# Refining a minibinder against a phage virion morphogenesis protein

The target is a phage virion morphogenesis protein from Magnetococcales.

Target sequence, possibly a single domain: MTETIEIKIDDQEAATYLQKLRDATFNLLPTMEKLAGAMKEAVERNFAAGGRPEWHPLSRAYLKQKKAMGFGDKILIRTGKLSSSITESFGRDYAQVGTNLEYAAIHQFGGDITIPPHRREVYFHLDRRSGEVGTKFVKKAKSNFAQEVNHPGGRITMPARPYLQLAVSDLETIRSIIQQAITNPS

Starting binder: MSEEERRREEERRRREERHRNFMKLIAEAISILKYMLKKGITREQLKEFITYFITEMGLLALIQPVPREELFDYLDEFSEEVLAELRQ

A model of the two together, with the target as the first chain:
């Protein structure tokens, strides 16, 4: 007769361990601070990497098209402002990260932006001899000629660039923080 | 439909979704525990199992914010089911 060696687990010991870990889940304010920081860092990594997984890249042609519609520079400026506006908060039973910028939702989920027809100034260098305007736009300070143009407006589809998102590596970091807190309560 | 009614309906839908997700996690954990018990496990393996799944419930609670009392109910349910399996 072959006998197996069985390590018997006392169900009272398991009950005590379950209770210990349960109780640890509600004494977590310092842990919530760490979790909020880890979540903010994850969002910052999304911006730094251009998405995880990578967002649809802004091609040179796409940026040129959007710049011609008056939005190219605004997209980059709004992304920078959005990235710098991410704040974390935490309390006894929550950790969260977010932003109050009015255009945050369109970056997260995508959508359409309507640009009404409008007027703008463009700046050139005028050739004094020929009276011809150069084909190159110049900065206002370097120009000797300004022309007002009518922009017809249009519709811009903004692809989603989800920044409030956790990658697998972020989840592993967060999981480790939670596990340390419940196994090593203060 | 008033805004208050819309708000209450959305809250009910979120609560139902949380409940499904936590109960699914518990069911998956117990299915694994049953398999581990059939294979024979050590004390340390049982503690690792318990730690892993309470950690996963904590992660789920962070992703889908849950009232503290509701989280305790799920932890208690997990604990009761684990103990029931050990006592068979």
């Amino acid at each position: 007769m072959t006998e197996t060696i069985e390590i018997k687990i006392d169900d009272q010991e398991a009950a005590t361990y379950l209770q210990k870990l349960r109780d640890a889940t509600f004494n977590l304010l310092p842990t919530m601070e760490k979790l909020a920081g880890a979540m903010k860092e994850a969002v910052e990594r999304n911006f730094a990497a251009g998405g995880r997984p990578e967002w649809h890249p802004l091609s040179r042609a796409y940026l040129k098209q959007k710049k011609a519609m008056g939005f190219g520079d605004k997209i980059l400026i709004r992304t920078g402002k959005l990235s710098s506006s991410i704040t974390e908060s935490f309390g006894r039973d929550y950790a969260q990260v977010g932003t109050n910028l009015e255009y945050a939702a369109i970056h997260q989920f995508g959508g359409d932006i309507t640009i009404p027809p409008h007027r703008r100034e463009v700046y050139f260098h005028l050739d004094r001899r020929s009276g011809e305007v150069g084909t190159k736009f110049v900065k206002k300070a370097k120009s000797n000629f300004a022309q007002e143009v009518n922009h017809p407006g249009g519709r811009i589809t903004m692809p989603a660039r989800p920044y409030l998102q956790l990658a697998v590596s972020d989840l592993e970091t967060i999981r480790s923080i939670i596990q340390q807190a419940i196994t090593n309560p203060s | 439909m008033s805004e208050e009614e819309r708000r209450r309906e959305e809250e009910r839908r979120r609560r139902e979704e949380r409940h499904r997700n936590f109960m699914k996690l518990i069911a998956e954990a117990i299915s694994i525990l049953k398999y581990m018990l059939k294979k024979g496990i050590t004390r340390e393996q049982l503690k690792e199992f318990i730690t892993y799944f309470i950690t996963e419930m904590g992660l789920l609670a962070l992703i889908q914010p849950v009232p503290r009392e509701e989280l305790f109910d799920y932890l208690d349910e997990f604990s009761e089911e684990v103990l029931a399996e050990l006592r068979q």

Nothing here has been measured; every structure and every effect on binding is a model's prediction.

## The binder's loop and its second and third helices

With I41V and R87I in the binder, is binding tightened or loosened? Greatly loosened, the model predicts. In the starting design, loop residue Ile41 rests on target Ile9, and Arg87 in the third helix forms a salt bridge with target Asp11. The variant cannot be placed reliably, and either substitution could be responsible.

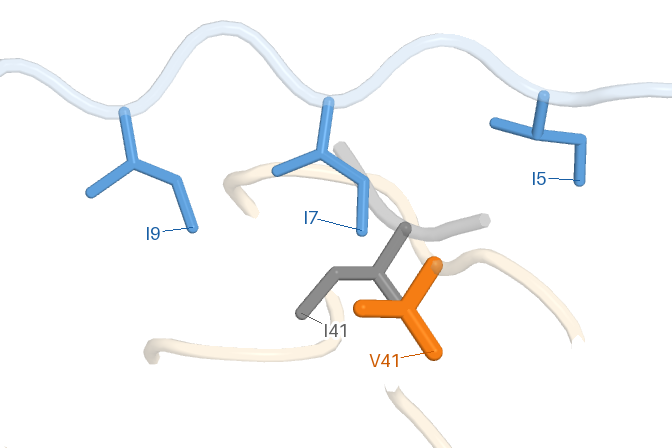
I41V near target Ile5, Ile7 and Ile9, with the old side chain gray, the new one orange and target residues blue. These views use one predicted model apiece and draw its polar contacts as dashes; a bond that most other predictions lack is treated as absent in the text.

Would I50W with T55D hurt the binder's grip? Yes, predicted binding is far weaker, with no dependable bound structure. On the second helix, Ile50 normally meets target Tyr17 and Leu18, while Thr55 meets target Arg175, Ile178 and Gln179. Added bulk at one site or charge at the other may spoil the fit.

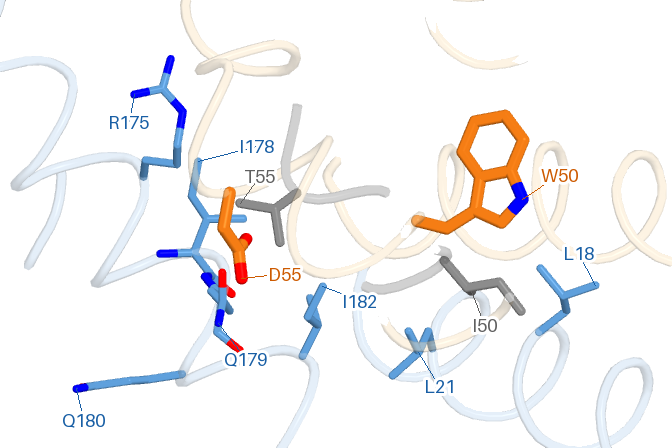
I50W and T55D, overlaid on the earlier pose, with target Leu18, Leu21, Arg175 and Ile178.

Does the I41L design hold the target more tightly? Seemingly not; its predicted grip stays similar. Leucine only grazes target Ile7 and Ile9, where isoleucine sat against Ile9, and binder Tyr52 gains contact with target Arg175. The starting sequence remains the working design.

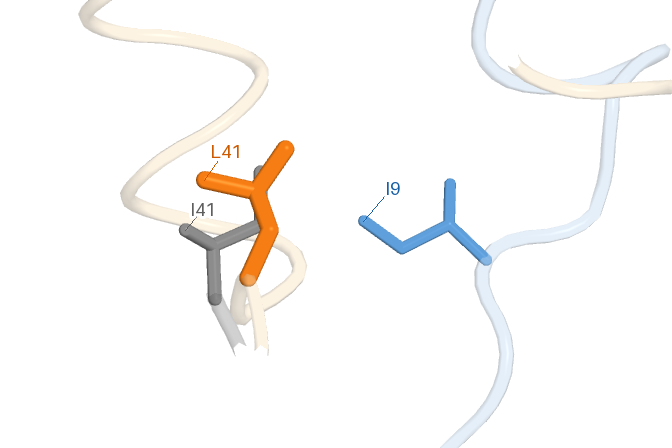
I41L beside target Ile9.

## The middle of the second helix

Suppose we claim that I54W makes a better binder: agree or disagree? Agree, it is predicted to bind better, and it becomes the working design. Ile54 touches target Leu21 and Ile182. Tryptophan keeps both, reaches target Leu18 and Arg22, and hydrogen-bonds to target Thr25. Its broad ring and NH group apparently outweigh the loss of binder Lys47's salt bridge to target Glu13 and binder Leu75's contacts with target Arg22 and Thr25.

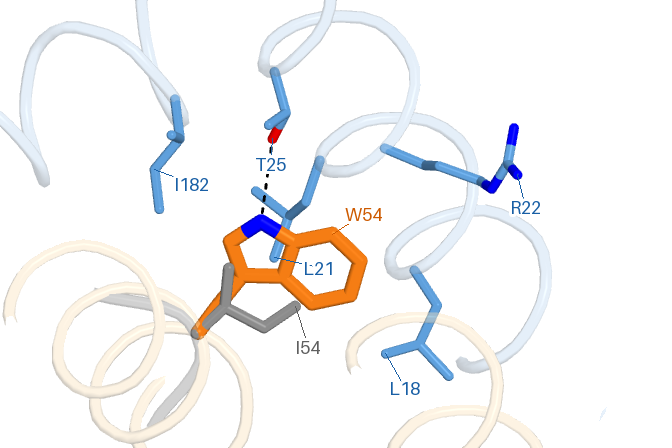
I54W among target Leu18, Leu21, Arg22, Thr25 and Ile182.

With W54F, is binding tightened or loosened? Seemingly neither, as modelled, so Trp54 stays. Phenylalanine retains target Leu18, Leu21 and Arg22 but gives up Ile182 and the Thr25 hydrogen bond, while binder Asp76 settles against target Arg22. An aromatic ring may therefore matter more than that bond.

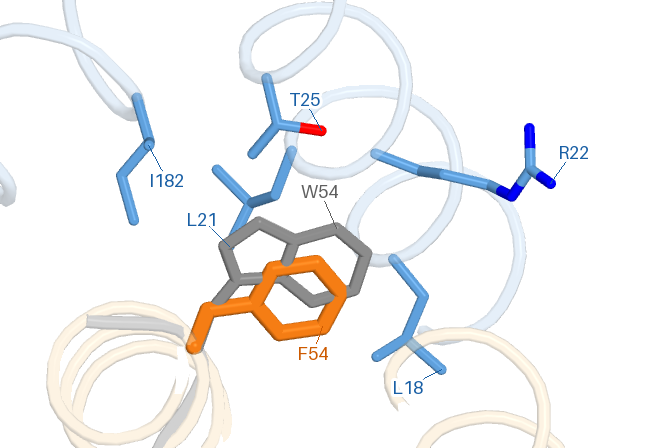
W54F among target Leu18, Leu21, Arg22, Thr25 and Ile182.

Would L59W with L62W hurt the binder's grip? Yes, binding is expected to weaken sharply. In the working design, Leu59 lies against target Arg175, and Leu62 nestles among target Leu35, Met39 and Ala95. The variant has no trustworthy placement, perhaps because one or both sites lack room for tryptophan.

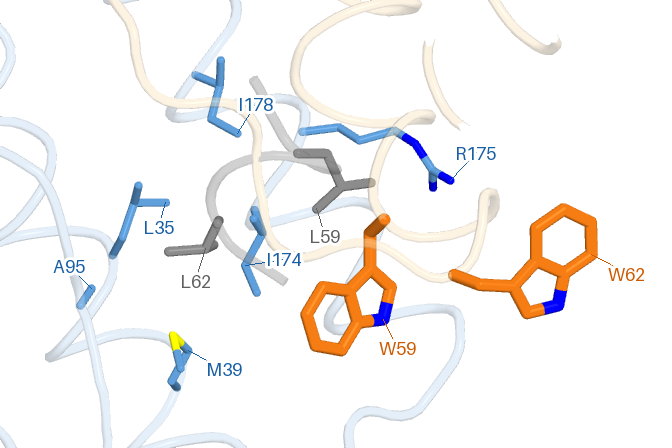
L59W and L62W, overlaid on the earlier pose, with target Leu35, Met39, Ala95 and Arg175.

## The start of the third helix

Does the R68Y design hold on more tightly? Seemingly not; its computed grip is about the same. Arg68 touches target Phe26 and Arg92 and hydrogen-bonds to the Phe26 backbone. Tyrosine bonds to the target's Thr25 backbone instead, keeps both neighbours and adds target Asp93. Removing the positive charge beside Arg92 brings no evident net gain.

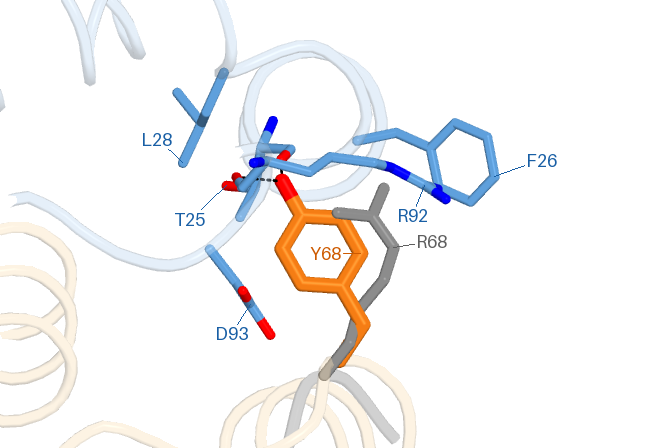
R68Y with target Thr25, Phe26, Arg92 and Asp93.

Would you agree that R68K with F72W makes a better binder? The model disagrees, predicting worse binding. Trp72 meets the same target residues as Phe72, namely Arg22, Thr25 and Phe26, but Lys68 loses arginine's backbone hydrogen bond and merely brushes target Asp93. Binder Ile41 also leaves target Ile9, while binder Leu59 gains target Ile174. The loss at position 68 is a plausible cause, though it is not isolated.

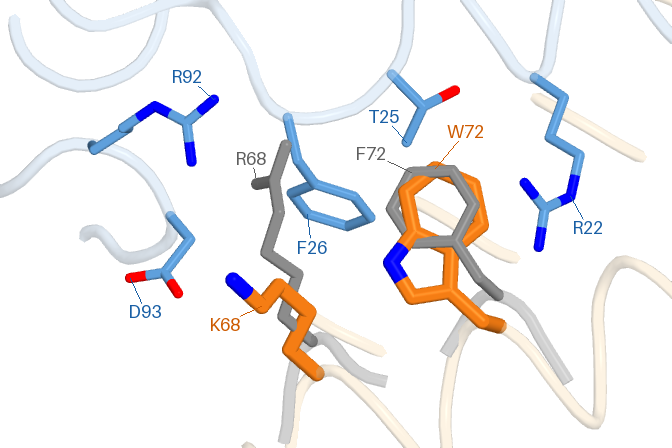
R68K and F72W with target Arg22, Phe26, Arg92 and Asp93.

## Along the two helices

With K47L, is binding tightened or loosened? Neither, by the look of the prediction. Both side chains lean from the second helix onto target Tyr17, and binder Arg43 gains packing against target Glu13. Lysine's hydrocarbon stem, which leucine can mimic, may be what counts here.

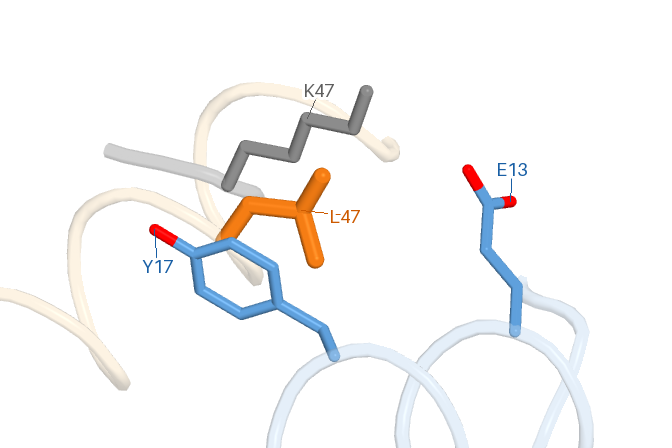
K47L near target Glu13 and Tyr17.

Would T55Y hurt the binder's grip? Yes, modelled binding weakens greatly. Tyrosine keeps threonine's target neighbours, Arg175, Ile178 and Gln179, and even adds hydrogen bonds to Arg175. However, binder Thr51, Leu59 and Leu62 lose touch with target Gln179, Arg175 and Met39, respectively. The large ring may win its own contacts at the expense of the surrounding helix.

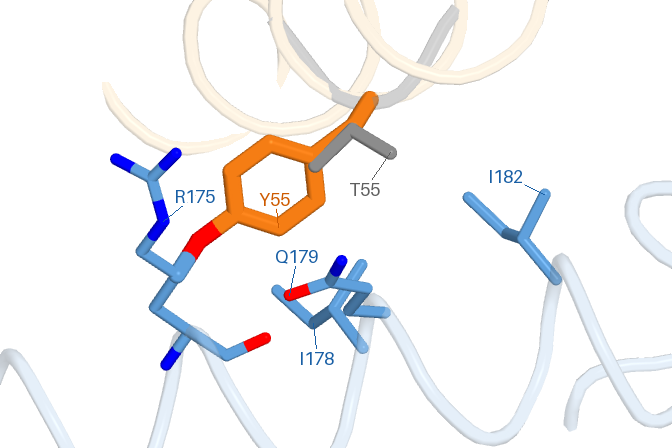
T55Y with target Arg175, Ile178 and Gln179, the old binder overlaid on the new pose.

Does the design with I41V and F72L hold on more tightly? Seemingly not; its predicted grip changes little. Val41 only skims target Ile7 and Ile9, and Leu72 keeps target Arg22 but loses Thr25 and Phe26. Binder Asp76 gains packing on target Arg22, while binder Leu59 leaves target Arg175. Since valine is tolerated here, R87I looks the likelier cause of the first variant's collapse, although the backgrounds differ.

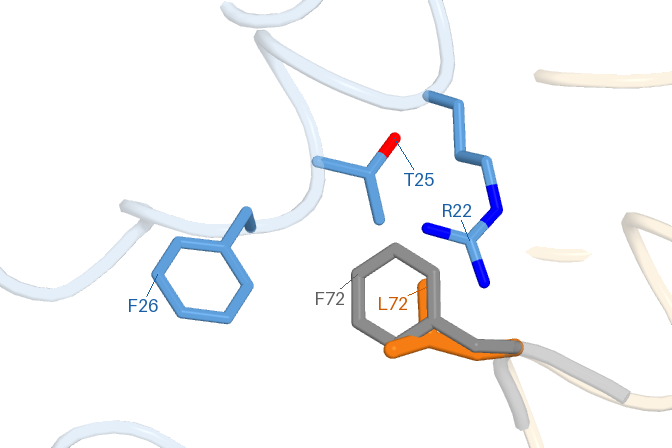
F72L facing target Arg22, Thr25 and Phe26.

Is it fair to claim that R68D with F72M beats the working design? No, it is predicted to bind far worse. Asp68 makes no lasting contact, although its charge might seem suited to target Arg92, and Met72 keeps target Arg22 and Phe26 but loses Thr25. The binder shifts, moving its Leu62 off target Ala95 and onto Met32 and Ile178. Aspartate may be too short to replace arginine, but the two substitutions cannot be separated here.

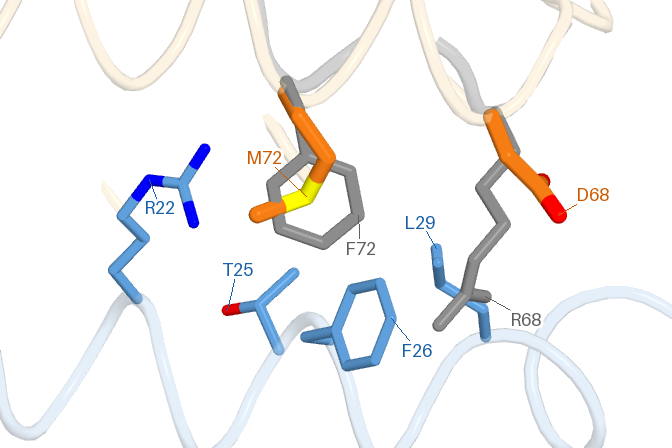
R68D and F72M with target Arg22, Thr25 and Phe26, the old binder overlaid on the new pose.

With I50E, is binding tightened or loosened? Loosened drastically, according to the model, which finds no convincing bound arrangement. Ile50 sits against target Tyr17 and Leu18, a largely nonpolar surface that probably cannot repay the cost of stripping water from a carboxylate.

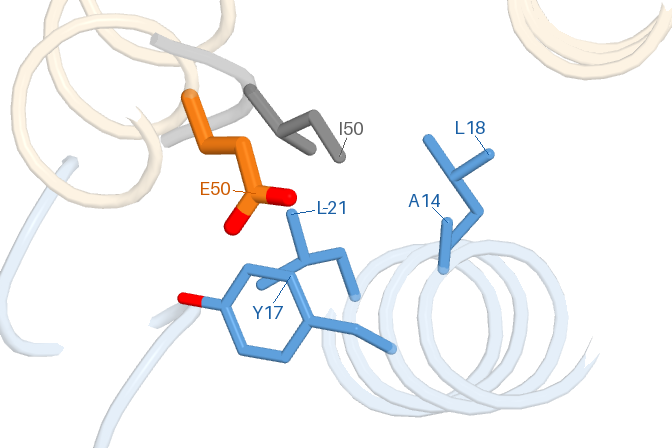
I50E, overlaid on the earlier pose, with target Ala14, Tyr17, Leu18 and Leu21.

## The loop and the surrounding helices

Would I41M hurt the binder's grip? No, binding is expected to hold steady. Methionine rests on target Ile9 just as isoleucine does, suggesting that this loop position accepts hydrophobic side chains of several shapes.

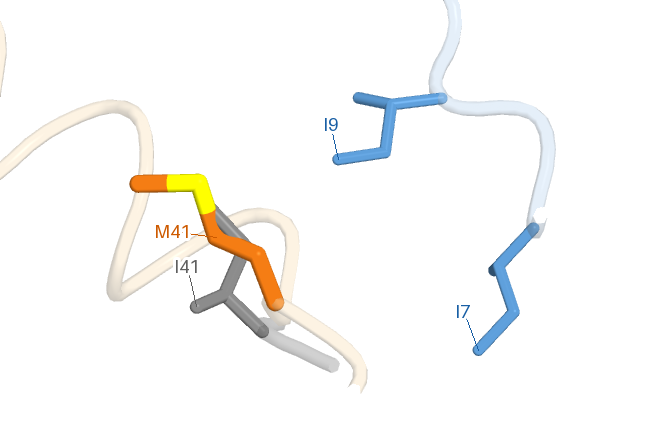
I41M beside target Ile7 and Ile9.

Does the design with L59D and L86R hold on more tightly? Seemingly not; its computed grip is far looser, and its position becomes uncertain. Leu59 ordinarily touches target Arg175, and Leu86, in the third helix, touches target Asp11. Opposite charges look attractive at both sites, but one or both may depend on leucine's nonpolar packing.

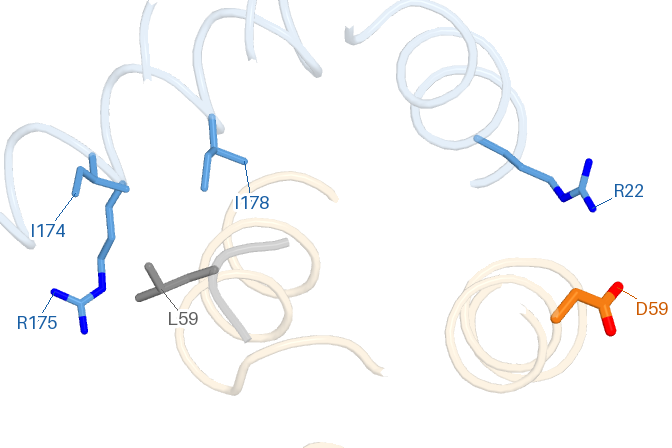
L59D, overlaid on the earlier pose, with target Ile174, Arg175 and Ile178.

Suppose we call the K38V and R68H design a better binder: agree or disagree? Disagree; it is predicted to be about equal. Position 38, on the first helix, has no persistent target contact with either residue. His68 loses the backbone hydrogen bond but lies against target Phe26, Arg92 and Asp93. As with tyrosine, a ring seems an adequate stand-in for arginine.

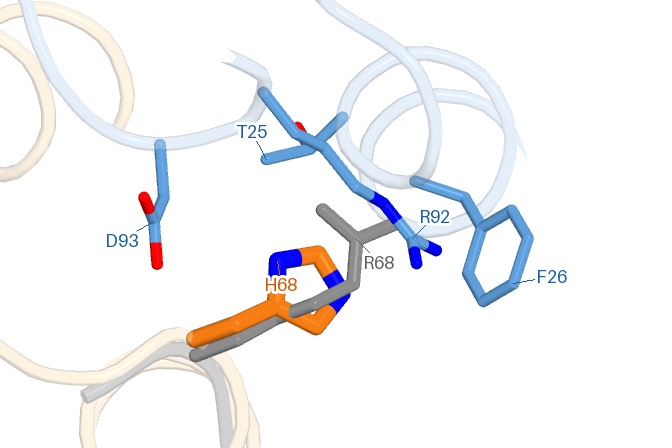
R68H with target Thr25, Phe26, Arg92 and Asp93.

With G58I and F72M, is binding tightened or loosened? Tightened, the model predicts, and both join Trp54 in the working design. Gly58, on the second helix, scarcely reaches target Ile178, whereas isoleucine spans target Thr25, Leu28 and Ile178. Met72 keeps target Arg22 and Thr25 but loses Phe26. The binder shifts: its Arg68 gains target Leu28 and hydrogen bonds to the target's Thr25 and Arg92 backbones, while its Leu62 leaves target Met39. Filling the space beside glycine is an appealing explanation, but neither substitution is tested alone.

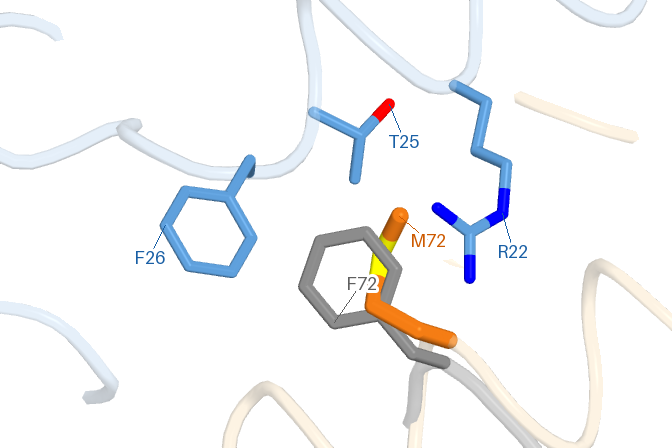
F72M with target Arg22, Thr25 and Phe26, the old binder overlaid on the new pose.

## The whole interface

The best design carries I54W, G58I and F72M. It is predicted to bind far better than the start, and its interface is modelled with confidence.

Its sequence: MSEEERRREEERRRREERHRNFMKLIAEAISILKYMLKKGITREQLKEFITYFWTEMILLALIQPVPREELMDYLDEFSEEVLAELRQ

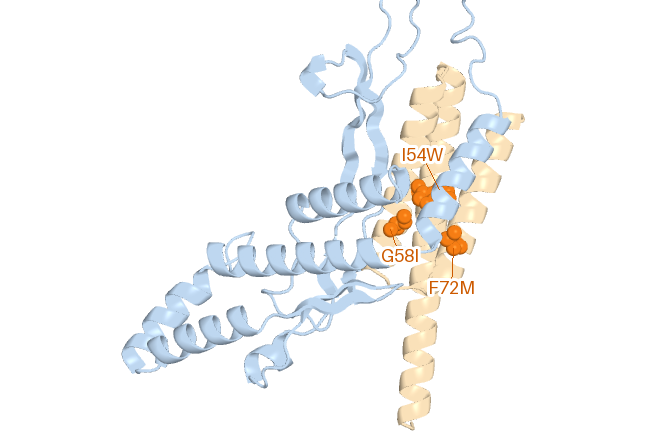
The final complex, with the target pale blue, the binder pale orange and the side chains from I54W, G58I and F72M as orange spheres.

What does this target want from a binder? The predictions favor a hydrophobic face on the second helix. That means Ile50 against target Tyr17 and Leu18, an aromatic residue at 54 against target Leu18, Leu21 and Arg22, and Ile58, in combination with Met72, reaching target Thr25, Leu28 and Ile178. They also favor keeping the compact Thr55 and the leucines at 59 and 62.

At binder position 68, arginine, tyrosine and histidine all reach target Phe26 and Arg92, whereas designs containing lysine or aspartate fare worse. Binder position 41 accepts varied hydrophobic residues, 47 takes lysine or leucine, and Arg87's salt bridge to target Asp11 seems worth preserving.

The predictions argue against glutamate at 50 and tyrosine at 55. Less certainly, since these come only in paired substitutions, they also discourage tryptophan at 50, 59 or 62 and new charges at 55, 59 or 86, even where an opposite charge lies nearby.